Side-chain changes in a nanobody designed against CcmA

The target is the cytochrome c biogenesis ATP-binding export protein, CcmA: MLTAHEITCIRGQRALFTDLNLTIDVGEILHIQGSNGSGKTSLLRILCGTTQPDNGTVLWQSQDIRTCRSTYYEHLAYVGHSNGIKLELSPAENLSCLAAIKGFAVDSQIDEALTQTGLSRVRDVPCIHLSAGQRRRVAMAWLFITRASIWILDEPLTAIDQDGIDIARSRFSRHLDDGGLIVLTGHQHLQFEGRKIKTLHLPS

The starting binder is a nanobody of 115 residues: QLQLVESGGGLVQAGGSMRLSCAASRNTKSSYMGWHRQAPGKQRELVAKILKYVEEYADSVKGRFTISRDNTKNTVYLQMNSLKVEDTAVYYCAAENILSNETYWGQGTQVTVSS

In silico complex, binder last:
């Protein structure tokens, strides 16, 4: 279970949100909604532990993530608004680097991830030569390799065509069935067949 | 101890509307406030619950029921529209603390929807 307890985020003189509470259990999706500038990305960063809230705590399995950062990060996959990829590297090289940072080898898994995301033909092409949609698919391909149980995804389906969206939905569903959880933003009217989505709305 | 007092139940014709209220004896900002219902011979089920930024609804009531809260009065409301006979049940107010998982229950209020 991931819990935010009374978290507050202030940017300049403006509170993006105050005394925010939420819970996300295994097998659940939280969809964070709100206008641009409402604090969606800030909330995701607080849940990742990369930004400190001005007040309150983030708890994972009833423990403050600040006291178990190494263990928490082992269970965390983050796909940000930007793709987080190195443009000078190919899709295969990007995934290999991410796997090495997480401390495991994934050679055959990389080829499978690229096949699942429709990137096999550009496997060795530097990402600088890829379209925005292809670059987004490289970022999403990591989700086919990662062992993380906590997925925090900032607009994961942006710039992806319908076939890519269907592939991602299938992968998300399998992750939830395996006891994972997902926090995501973006895509108005998001639906997962046979699943209930918990919604958080940031007014502004 | 936290006390929850429901009001607003009663008899209503199908297609009608009703509003339930639940007053809490103290601040509940770190608790889900919500409503469960139990029809005769059925298990108690979640109807709706709310945190400051989060609302949840049972599929059977989504689009017809709206949960809201007034933090100045420590009160949560359930607006029930387009009522159906199958909405007939005892409706219980609940407060579930997100840290301790302790749940406090009201006494319940009967809602009866006639055809």
């Amino acid at each position: 279970m991931l819990t935010a307890h009374e978290i507050t985020c202030i940017r300049g003189q403006r509170a993006l949100f105050t005394d925010l509470n939420l819970t996300i259990d295994v097998g659940e999706i939280l969809h964070i909604q709100g206008s641009n500038g409402s604090g969606k990305t800030s909330l995701l960063r607080i849940l990742c532990g990369t930004t400190q809230p001005d007040n309150g705590t983030v708890l994972w399995q009833s423990q403050d993530i600040r006291t178990c950062r190494s263990t928490y990060y082992e269970h965390l996959a983050y796909v940000g608004h930007s793709n987080g990829i190195k443009l000078e590297l190919s899709p295969a090289e990007n995934l290999s680097c991410l796997a090495a940072i997480k401390g495991f080898a994934v050679d055959s898994q990389i080829d499978e991830a690229l096949t699942q995301t429709g990137l096999s033909r550009v496997r060795d092409v530097p990402c600088i030569h890829l379209s925005a949609g292809q670059r987004r698919r490289v970022a999403m391909a990591w989700l086919f390799i990662t062992r993380a149980s906590i997925w925090i995804l900032d607009e994961p389906l942006t710039a992806i065509d319908q076939d890519g969206i269907d592939i991602a939905r299938s992968r998300f569903s399998r992750h939830l069935d395996d006891g994972g959880l997902i926090v995501l933003t973006g895509h108005q009217h998001l639906q997962f067949e046979g699943r209930k989505i918990k919604t958080l709305h940031l007014p502004s | 101890q936290l006390q929850l007092v429901e009001s607003g139940g009663g008899l209503v014709q199908a297609g009608g509307s009703m509003r339930l209220s639940c007053a809490a004896s103290r601040n509940t900002k770190s608790s889900y406030m919500g409503w469960h219902r139990q029809a005769p011979g059925k298990q108690r089920e979640l109807v709706a619950k709310i945190l400051k930024y989060v609302e949840e609804y049972a599929d059977s009531v989504k689009g017809r029921f709206t949960i809201s809260r007034d933090n100045t009065k420590n009160t949560v409301y359930l607006q029930m529209n387009s009522l159906k006979v199958e909405d007939t049940a005892v409706y219980y107010c609940a407060a579930e603390n997100i840290l301790s998982n302790e749940t406090y229950w009201g006494q319940g209020t009967q809602v009866t929807v006639s055809s």

The site consists mostly of strands and adjoining loops from the two ends of the CcmA sequence. It mixes polar side chains, such as H5, E6, N21, T23 and K198, with a hydrophobic patch of F17, L20, L200, L202 and P203. All three nanobody binding loops, CDR1, CDR2 and CDR3, touch it.

Numbering runs sequentially along each chain and follows no antibody scheme. Every change is in the binder, and each mutant is compared with the template, the best design so far. The structures and binding effects are all computed estimates that only experiments could confirm.

The first mutant is S30Y+S31D, in CDR1. Binder S30 hydrogen-bonds to target H5 and E6, while S31 has no steady partner. Should both changes be made, predicted recognition of CcmA deteriorates sharply. No reliable bound arrangement emerges. A bulky ring may not fit where serine sits, and aspartate may repel nearby acidic groups, but the pair cannot separate these effects.

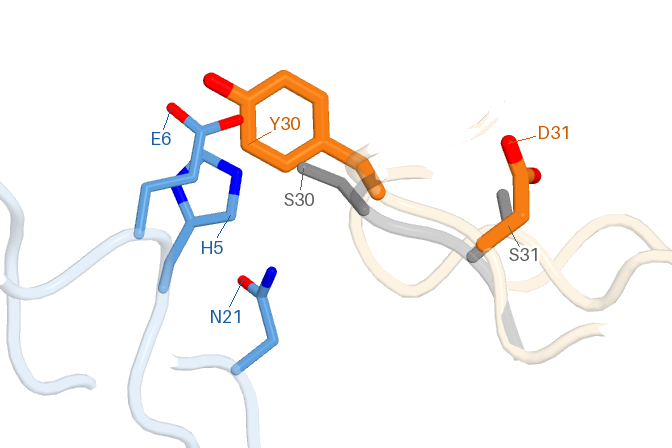
S30Y+S31D laid onto the template's pose, with old side chains gray, new ones orange and target H5, E6 and N21 blue. Here and below, any dashes link polar atoms that lie close in one sampled model; the text goes by what most predictions agree on, which may be fewer bonds.

Y32T+N101R alters CDR1 and CDR3. Binder Y32 hydrogen-bonds to target T23 and K198, and N101 makes no lasting contact. The binder carrying both is predicted to underperform the template by a wide margin. Its placement is uncertain. Threonine is probably too short to replace the tyrosine's bonds, though the arginine could also contribute.

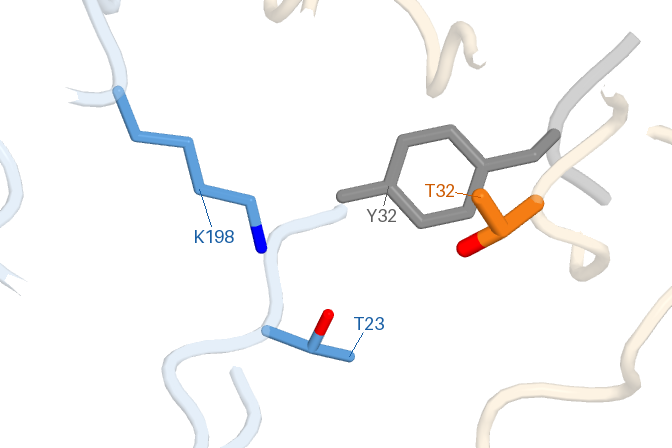
Y32T with target T23 and K198.

L51W+I98S changes two nonpolar residues: L51 in CDR2 rests on target N21, and I98 in CDR3 lies against target T3, N21 and T23. In the predictions, this mutant looks like a much worse binder than the template. It finds no convincing position on CcmA. Tryptophan may crowd the interface, serine may leave a gap, or both.

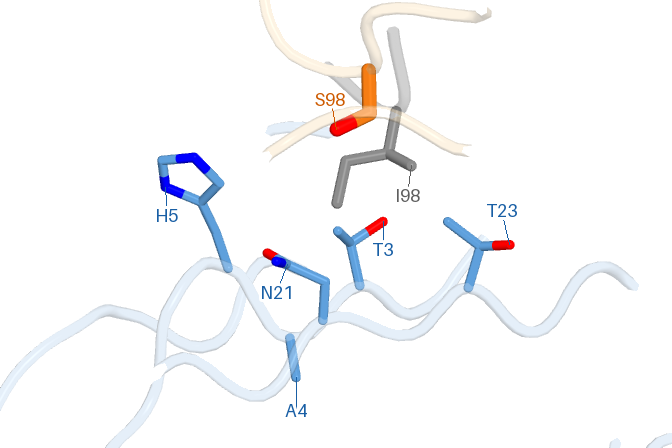
I98S laid onto the template's pose, near target T3, H5, N21 and T23.

Next comes S30Y alone, replacing the serine that bonds to target H5 and E6. Assuming the binder acquires it, the complex is expected to be far less stable. Again the bound arrangement is unresolved. Tyrosine here is enough to cause a large loss without S31D, probably because the space beside those target residues is tight.

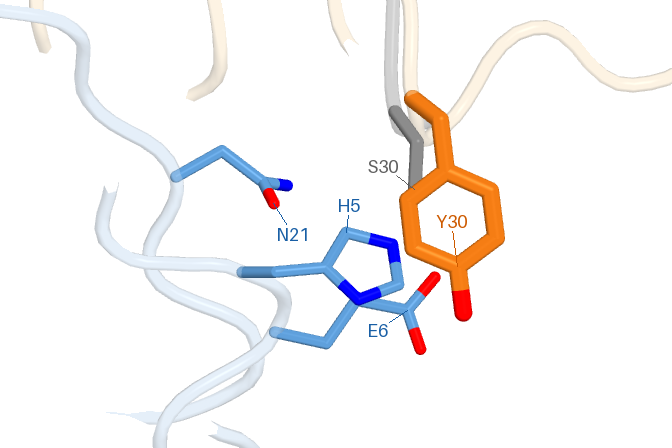
S30Y laid onto the template's pose, near target H5, E6 and N21.

Y32T+L51D replaces the tyrosine that reaches target T23 and K198 and the leucine that covers target N21. Against CcmA, this mutant is computed to perform far worse than the template. There is no dependable structure to inspect. Beyond the loss of the ring, burying aspartate where leucine sat would probably be costly, since a charge must shed water to enter an interface.

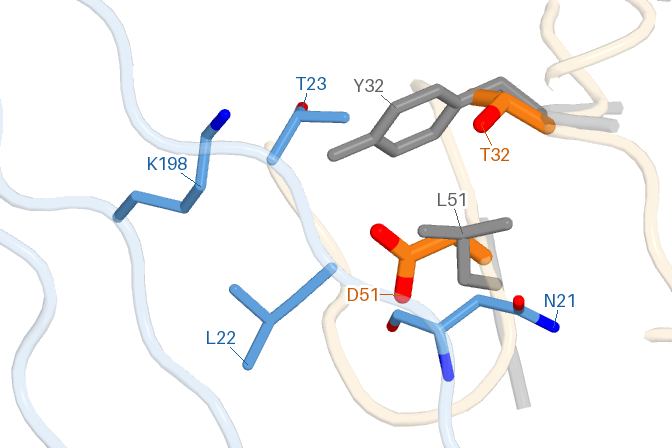
Y32T+L51D laid onto the template's pose, near target N21, T23 and K198.

E55T changes a CDR2 glutamate that only grazes target T199. With this change, predicted recognition improves greatly, and the mutant becomes the template. Binder T55 now forms a backbone-to-backbone hydrogen bond with target T199. Elsewhere, binder Y32 settles against target T23 and bonds to its backbone, while binder K49 comes near the like charge of target K198. Since the new bond at position 55 uses no side-chain atoms, the effect is probably indirect: threonine branches at its beta carbon and favors the extended shape needed to pair with a strand.

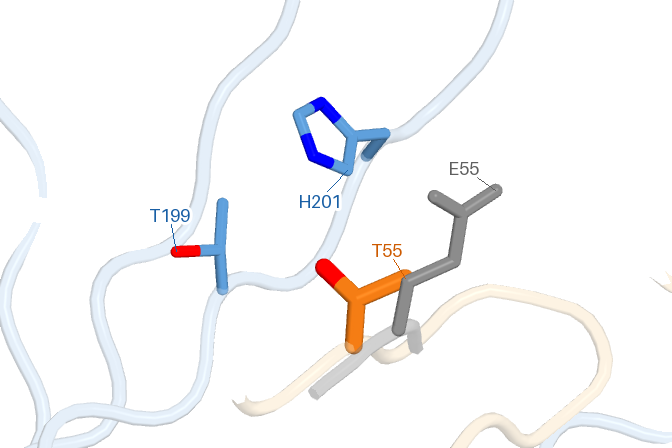
E55T with target T199 and H201.

Y32S, made with T55 in place, removes the ring that lies against target T23 and hydrogen-bonds to its side chain and backbone. The resulting binder falls far short of the template in modelled binding. It cannot be placed with confidence. Serine keeps a hydroxyl, which suggests that the tyrosine's reach and packing surface are what matter.

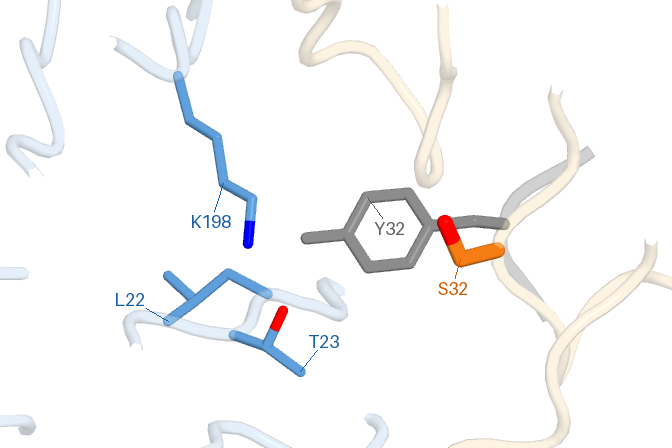
Y32S laid onto the template's pose, near target L22, T23 and K198.

N97D adds a negative charge at a CDR3 position with no steady target contact. This mutant looks like neither a better nor a worse binder in the predictions, so the template keeps N97. The aspartate has no regular partner either, which may explain the tolerance. The bond from binder S30 to target E6 disappears without evident cost.

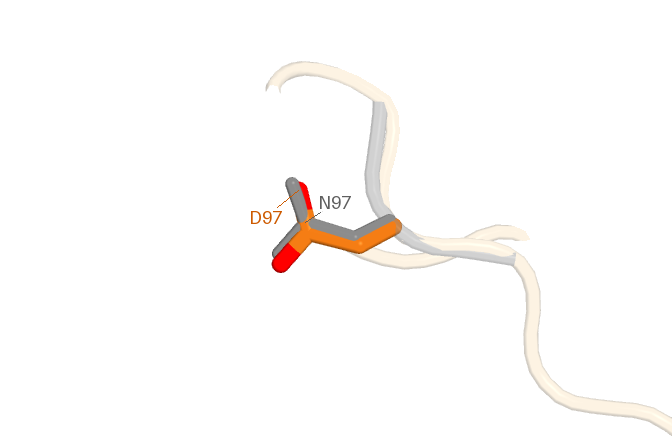
N97D, with no target residue close enough to draw.

Y32N puts an amide in place of the ring that rests on and bonds to target T23. If the binder takes this change, the modelled complex is much less stable. No trustworthy pose results. Asparagine, like serine, can form hydrogen bonds, so polarity alone seems insufficient at this position.

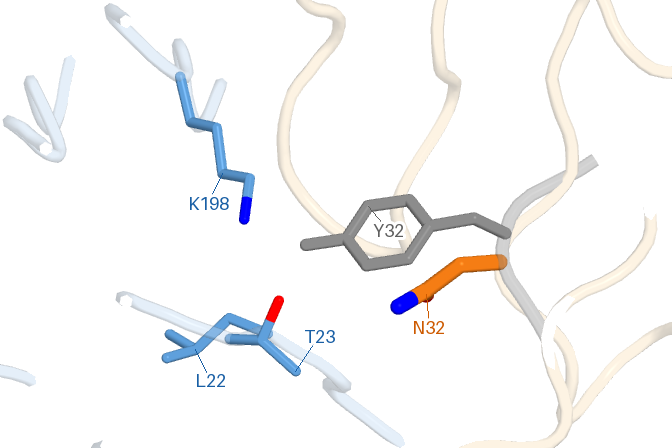
Y32N laid onto the template's pose, near target L22, T23 and K198.

S30Q+Y53A alters the serine bonded to target E6 and an extensively engaged CDR2 tyrosine. Binder Y53 nestles among target F17, L20, L200, L202 and P203, hydrogen-bonds to the backbone of target T18, and pairs its own backbone with that of target H201. The mutant's predicted performance is far below the template's. Its position on CcmA is undetermined. Alanine would leave the hydrophobic patch largely uncovered, a likely cause, although the longer glutamine may add to the loss.

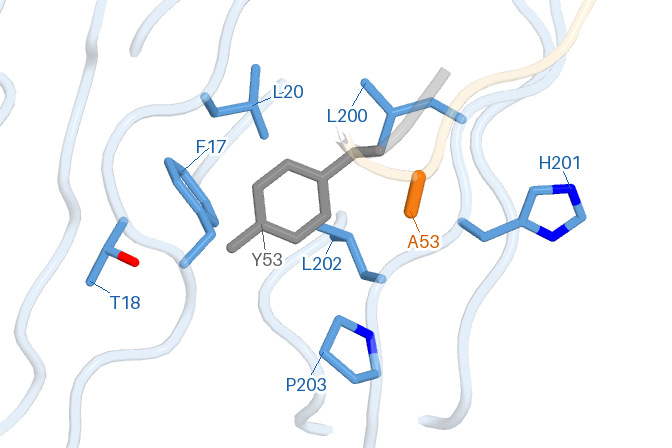
Y53A laid onto the template's pose, among target F17, L20, L200, L202 and P203.

S30T+N101R adds a methyl group to the serine bonded to target E6 and replaces an asparagine that now just brushes target M1. Should both be made, recognition is predicted to improve, and this mutant becomes the template, retaining T55. Binder T30 presses against target E6, while R101 lies against target M1 and forms a salt bridge with target D25. Binder K29 also gains a salt bridge to target E6. Closer packing and added charge pairing plausibly both help, but neither change is tested alone.

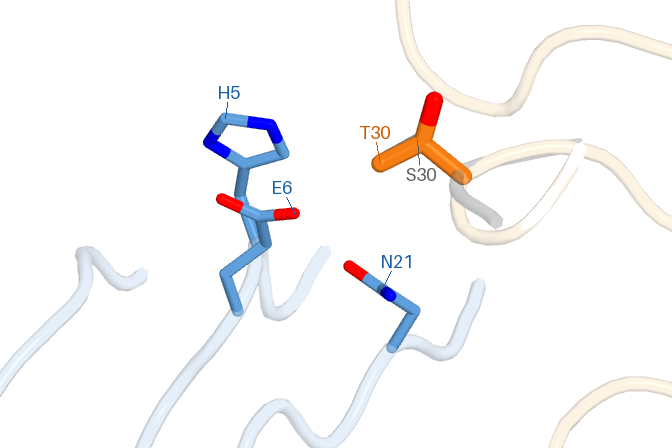
S30T with target H5, E6 and N21.

K52R exchanges one positive residue for another in CDR2, where the lysine hydrogen-bonds to both the backbone and side chain of target T18. The binder carrying it underperforms the template in computed binding. Arginine keeps only the bond to the backbone. Binder T30 also loses its packing with target E6, and binder Y53 with target F17 and L202. The broader arginine head may shift the binder out of its close fit.

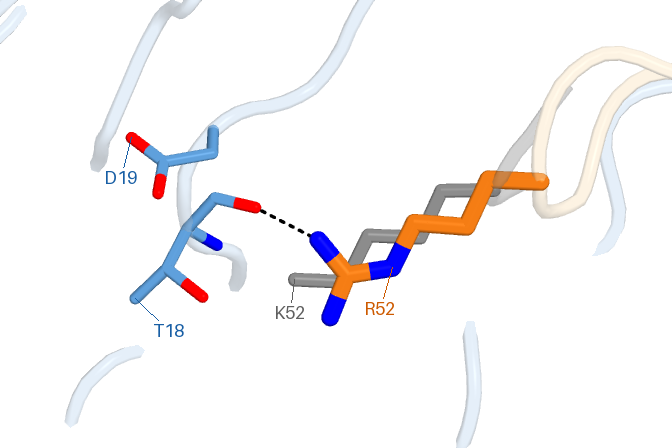
K52R with target T18 and D19.

L51F+Y53W enlarges both the leucine on target N21 and the tyrosine in the target's hydrophobic patch. As modelled, this mutant looks like a far poorer binder than the template. No clear binding geometry emerges. The larger rings may not fit, and tryptophan lacks the hydroxyl that probably supplies the bond to target T18, but either change could be responsible.

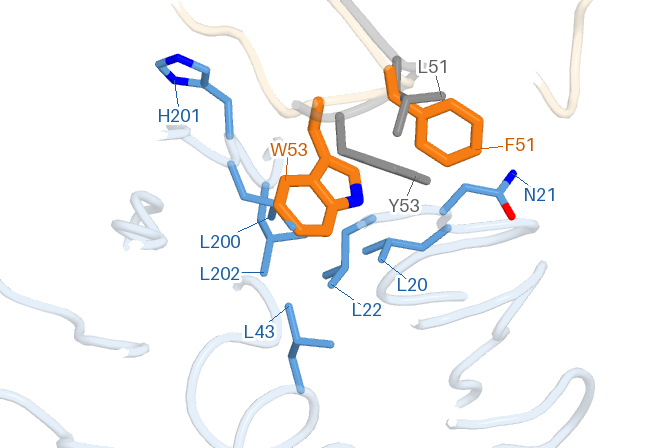
L51F+Y53W laid onto the template's pose, near target L20, N21, L200 and L202.

V54L lengthens a CDR2 side chain that sits against target K198 and L200. Assuming this change, the complex is predicted to be far less stable. Leucine only skims target T199 and L200, and the backbone bond between binder T55 and target T199 is lost. Binder Y53 loses contact with target L202, while binder Y32 trades its packing against target K198 for a hydrogen bond. Valine is compact and beta-branched, so it probably supports a strand pairing that leucine disturbs.

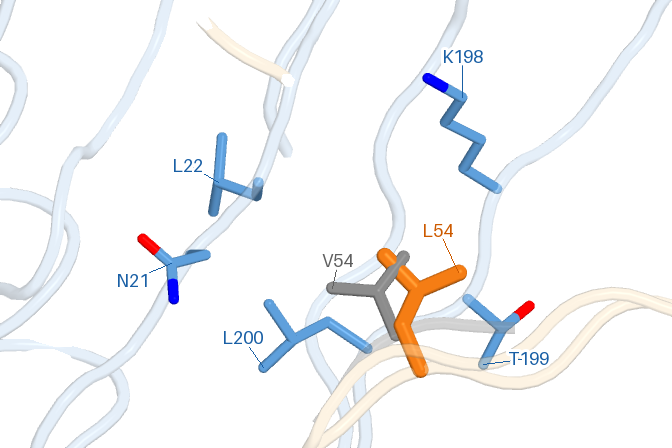
V54L with target K198, T199 and L200.

Y53M+V54T replaces the tyrosine in the hydrophobic patch and the valine against target K198 and L200. Against CcmA, the mutant is expected to perform much worse than the template. Its contacts cannot be read reliably. Methionine lacks the ring and hydroxyl, and threonine keeps valine's shape but adds polarity, so either could weaken the fit.

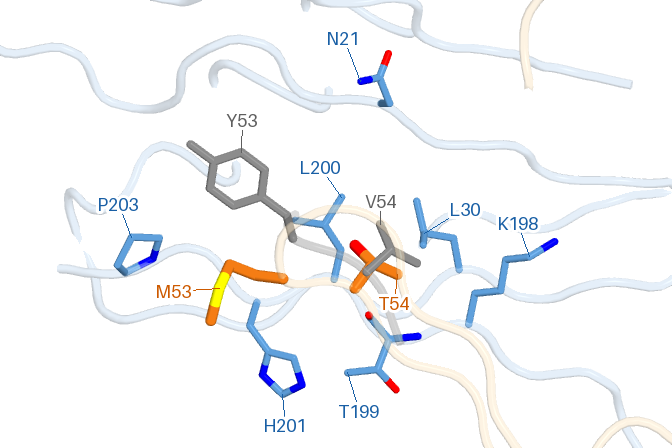
Y53M+V54T laid onto the template's pose, near target K198, L200, H201 and P203.

T28I puts a hydrophobic side chain at a CDR1 position with no persistent target contact. With this change, predicted recognition deteriorates. Isoleucine makes no steady contact either, and binder D59, in the framework, loses its hydrogen bond to the backbone of target G194. The local contacts do not explain the result.

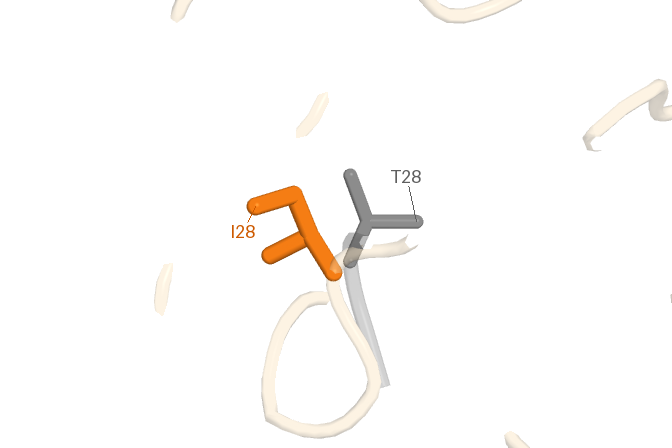
T28I, with no target residue close enough to draw.

The best design overall carries S30T+E55T+N101R. Its interface is modelled with confidence, and it is predicted to bind far better than the starting nanobody.

Its sequence is: QLQLVESGGGLVQAGGSMRLSCAASRNTKTSYMGWHRQAPGKQRELVAKILKYVTEYADSVKGRFTISRDNTKNTVYLQMNSLKVEDTAVYYCAAENILSRETYWGQGTQVTVSS

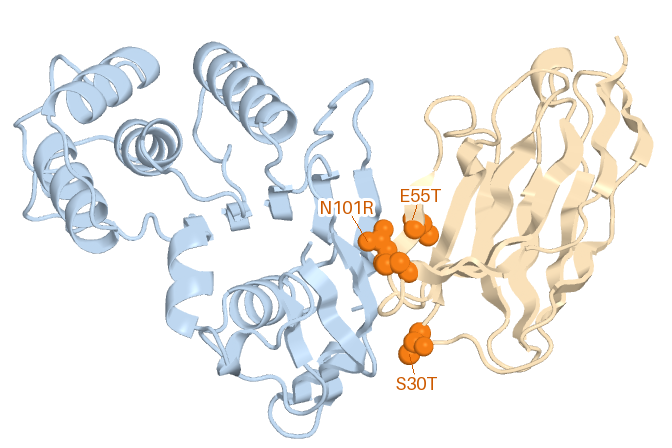
The whole final complex, with CcmA pale blue, the binder pale orange and the side chains that differ from the start as orange spheres.

Taken together, the predictions favor a binder whose CDR2 pairs with the target's strand, through backbone bonds from binder positions 53 and 55 to target H201 and T199. Along that stretch they favor lysine at 52 to bond with target T18, tyrosine at 53 to cover the hydrophobic patch, compact valine at 54, and threonine over glutamate at 55. In CDR1 they favor tyrosine at 32 against target T23 and a small residue at 30, with K29 pairing with target E6 and D19. Threonine at 30 and arginine at 101, which reaches target D25, are favored as a pair. Binder L51 and I98 supply aliphatic packing around target N21, though the evidence for keeping them comes only from double mutants.

The predictions disfavor a bulky ring at binder position 30, short polar residues at 32, isoleucine at 28, and even the conservative-looking K52R and V54L. At this site, keeping a residue's charge or hydrophobicity appears insufficient unless its shape fits too.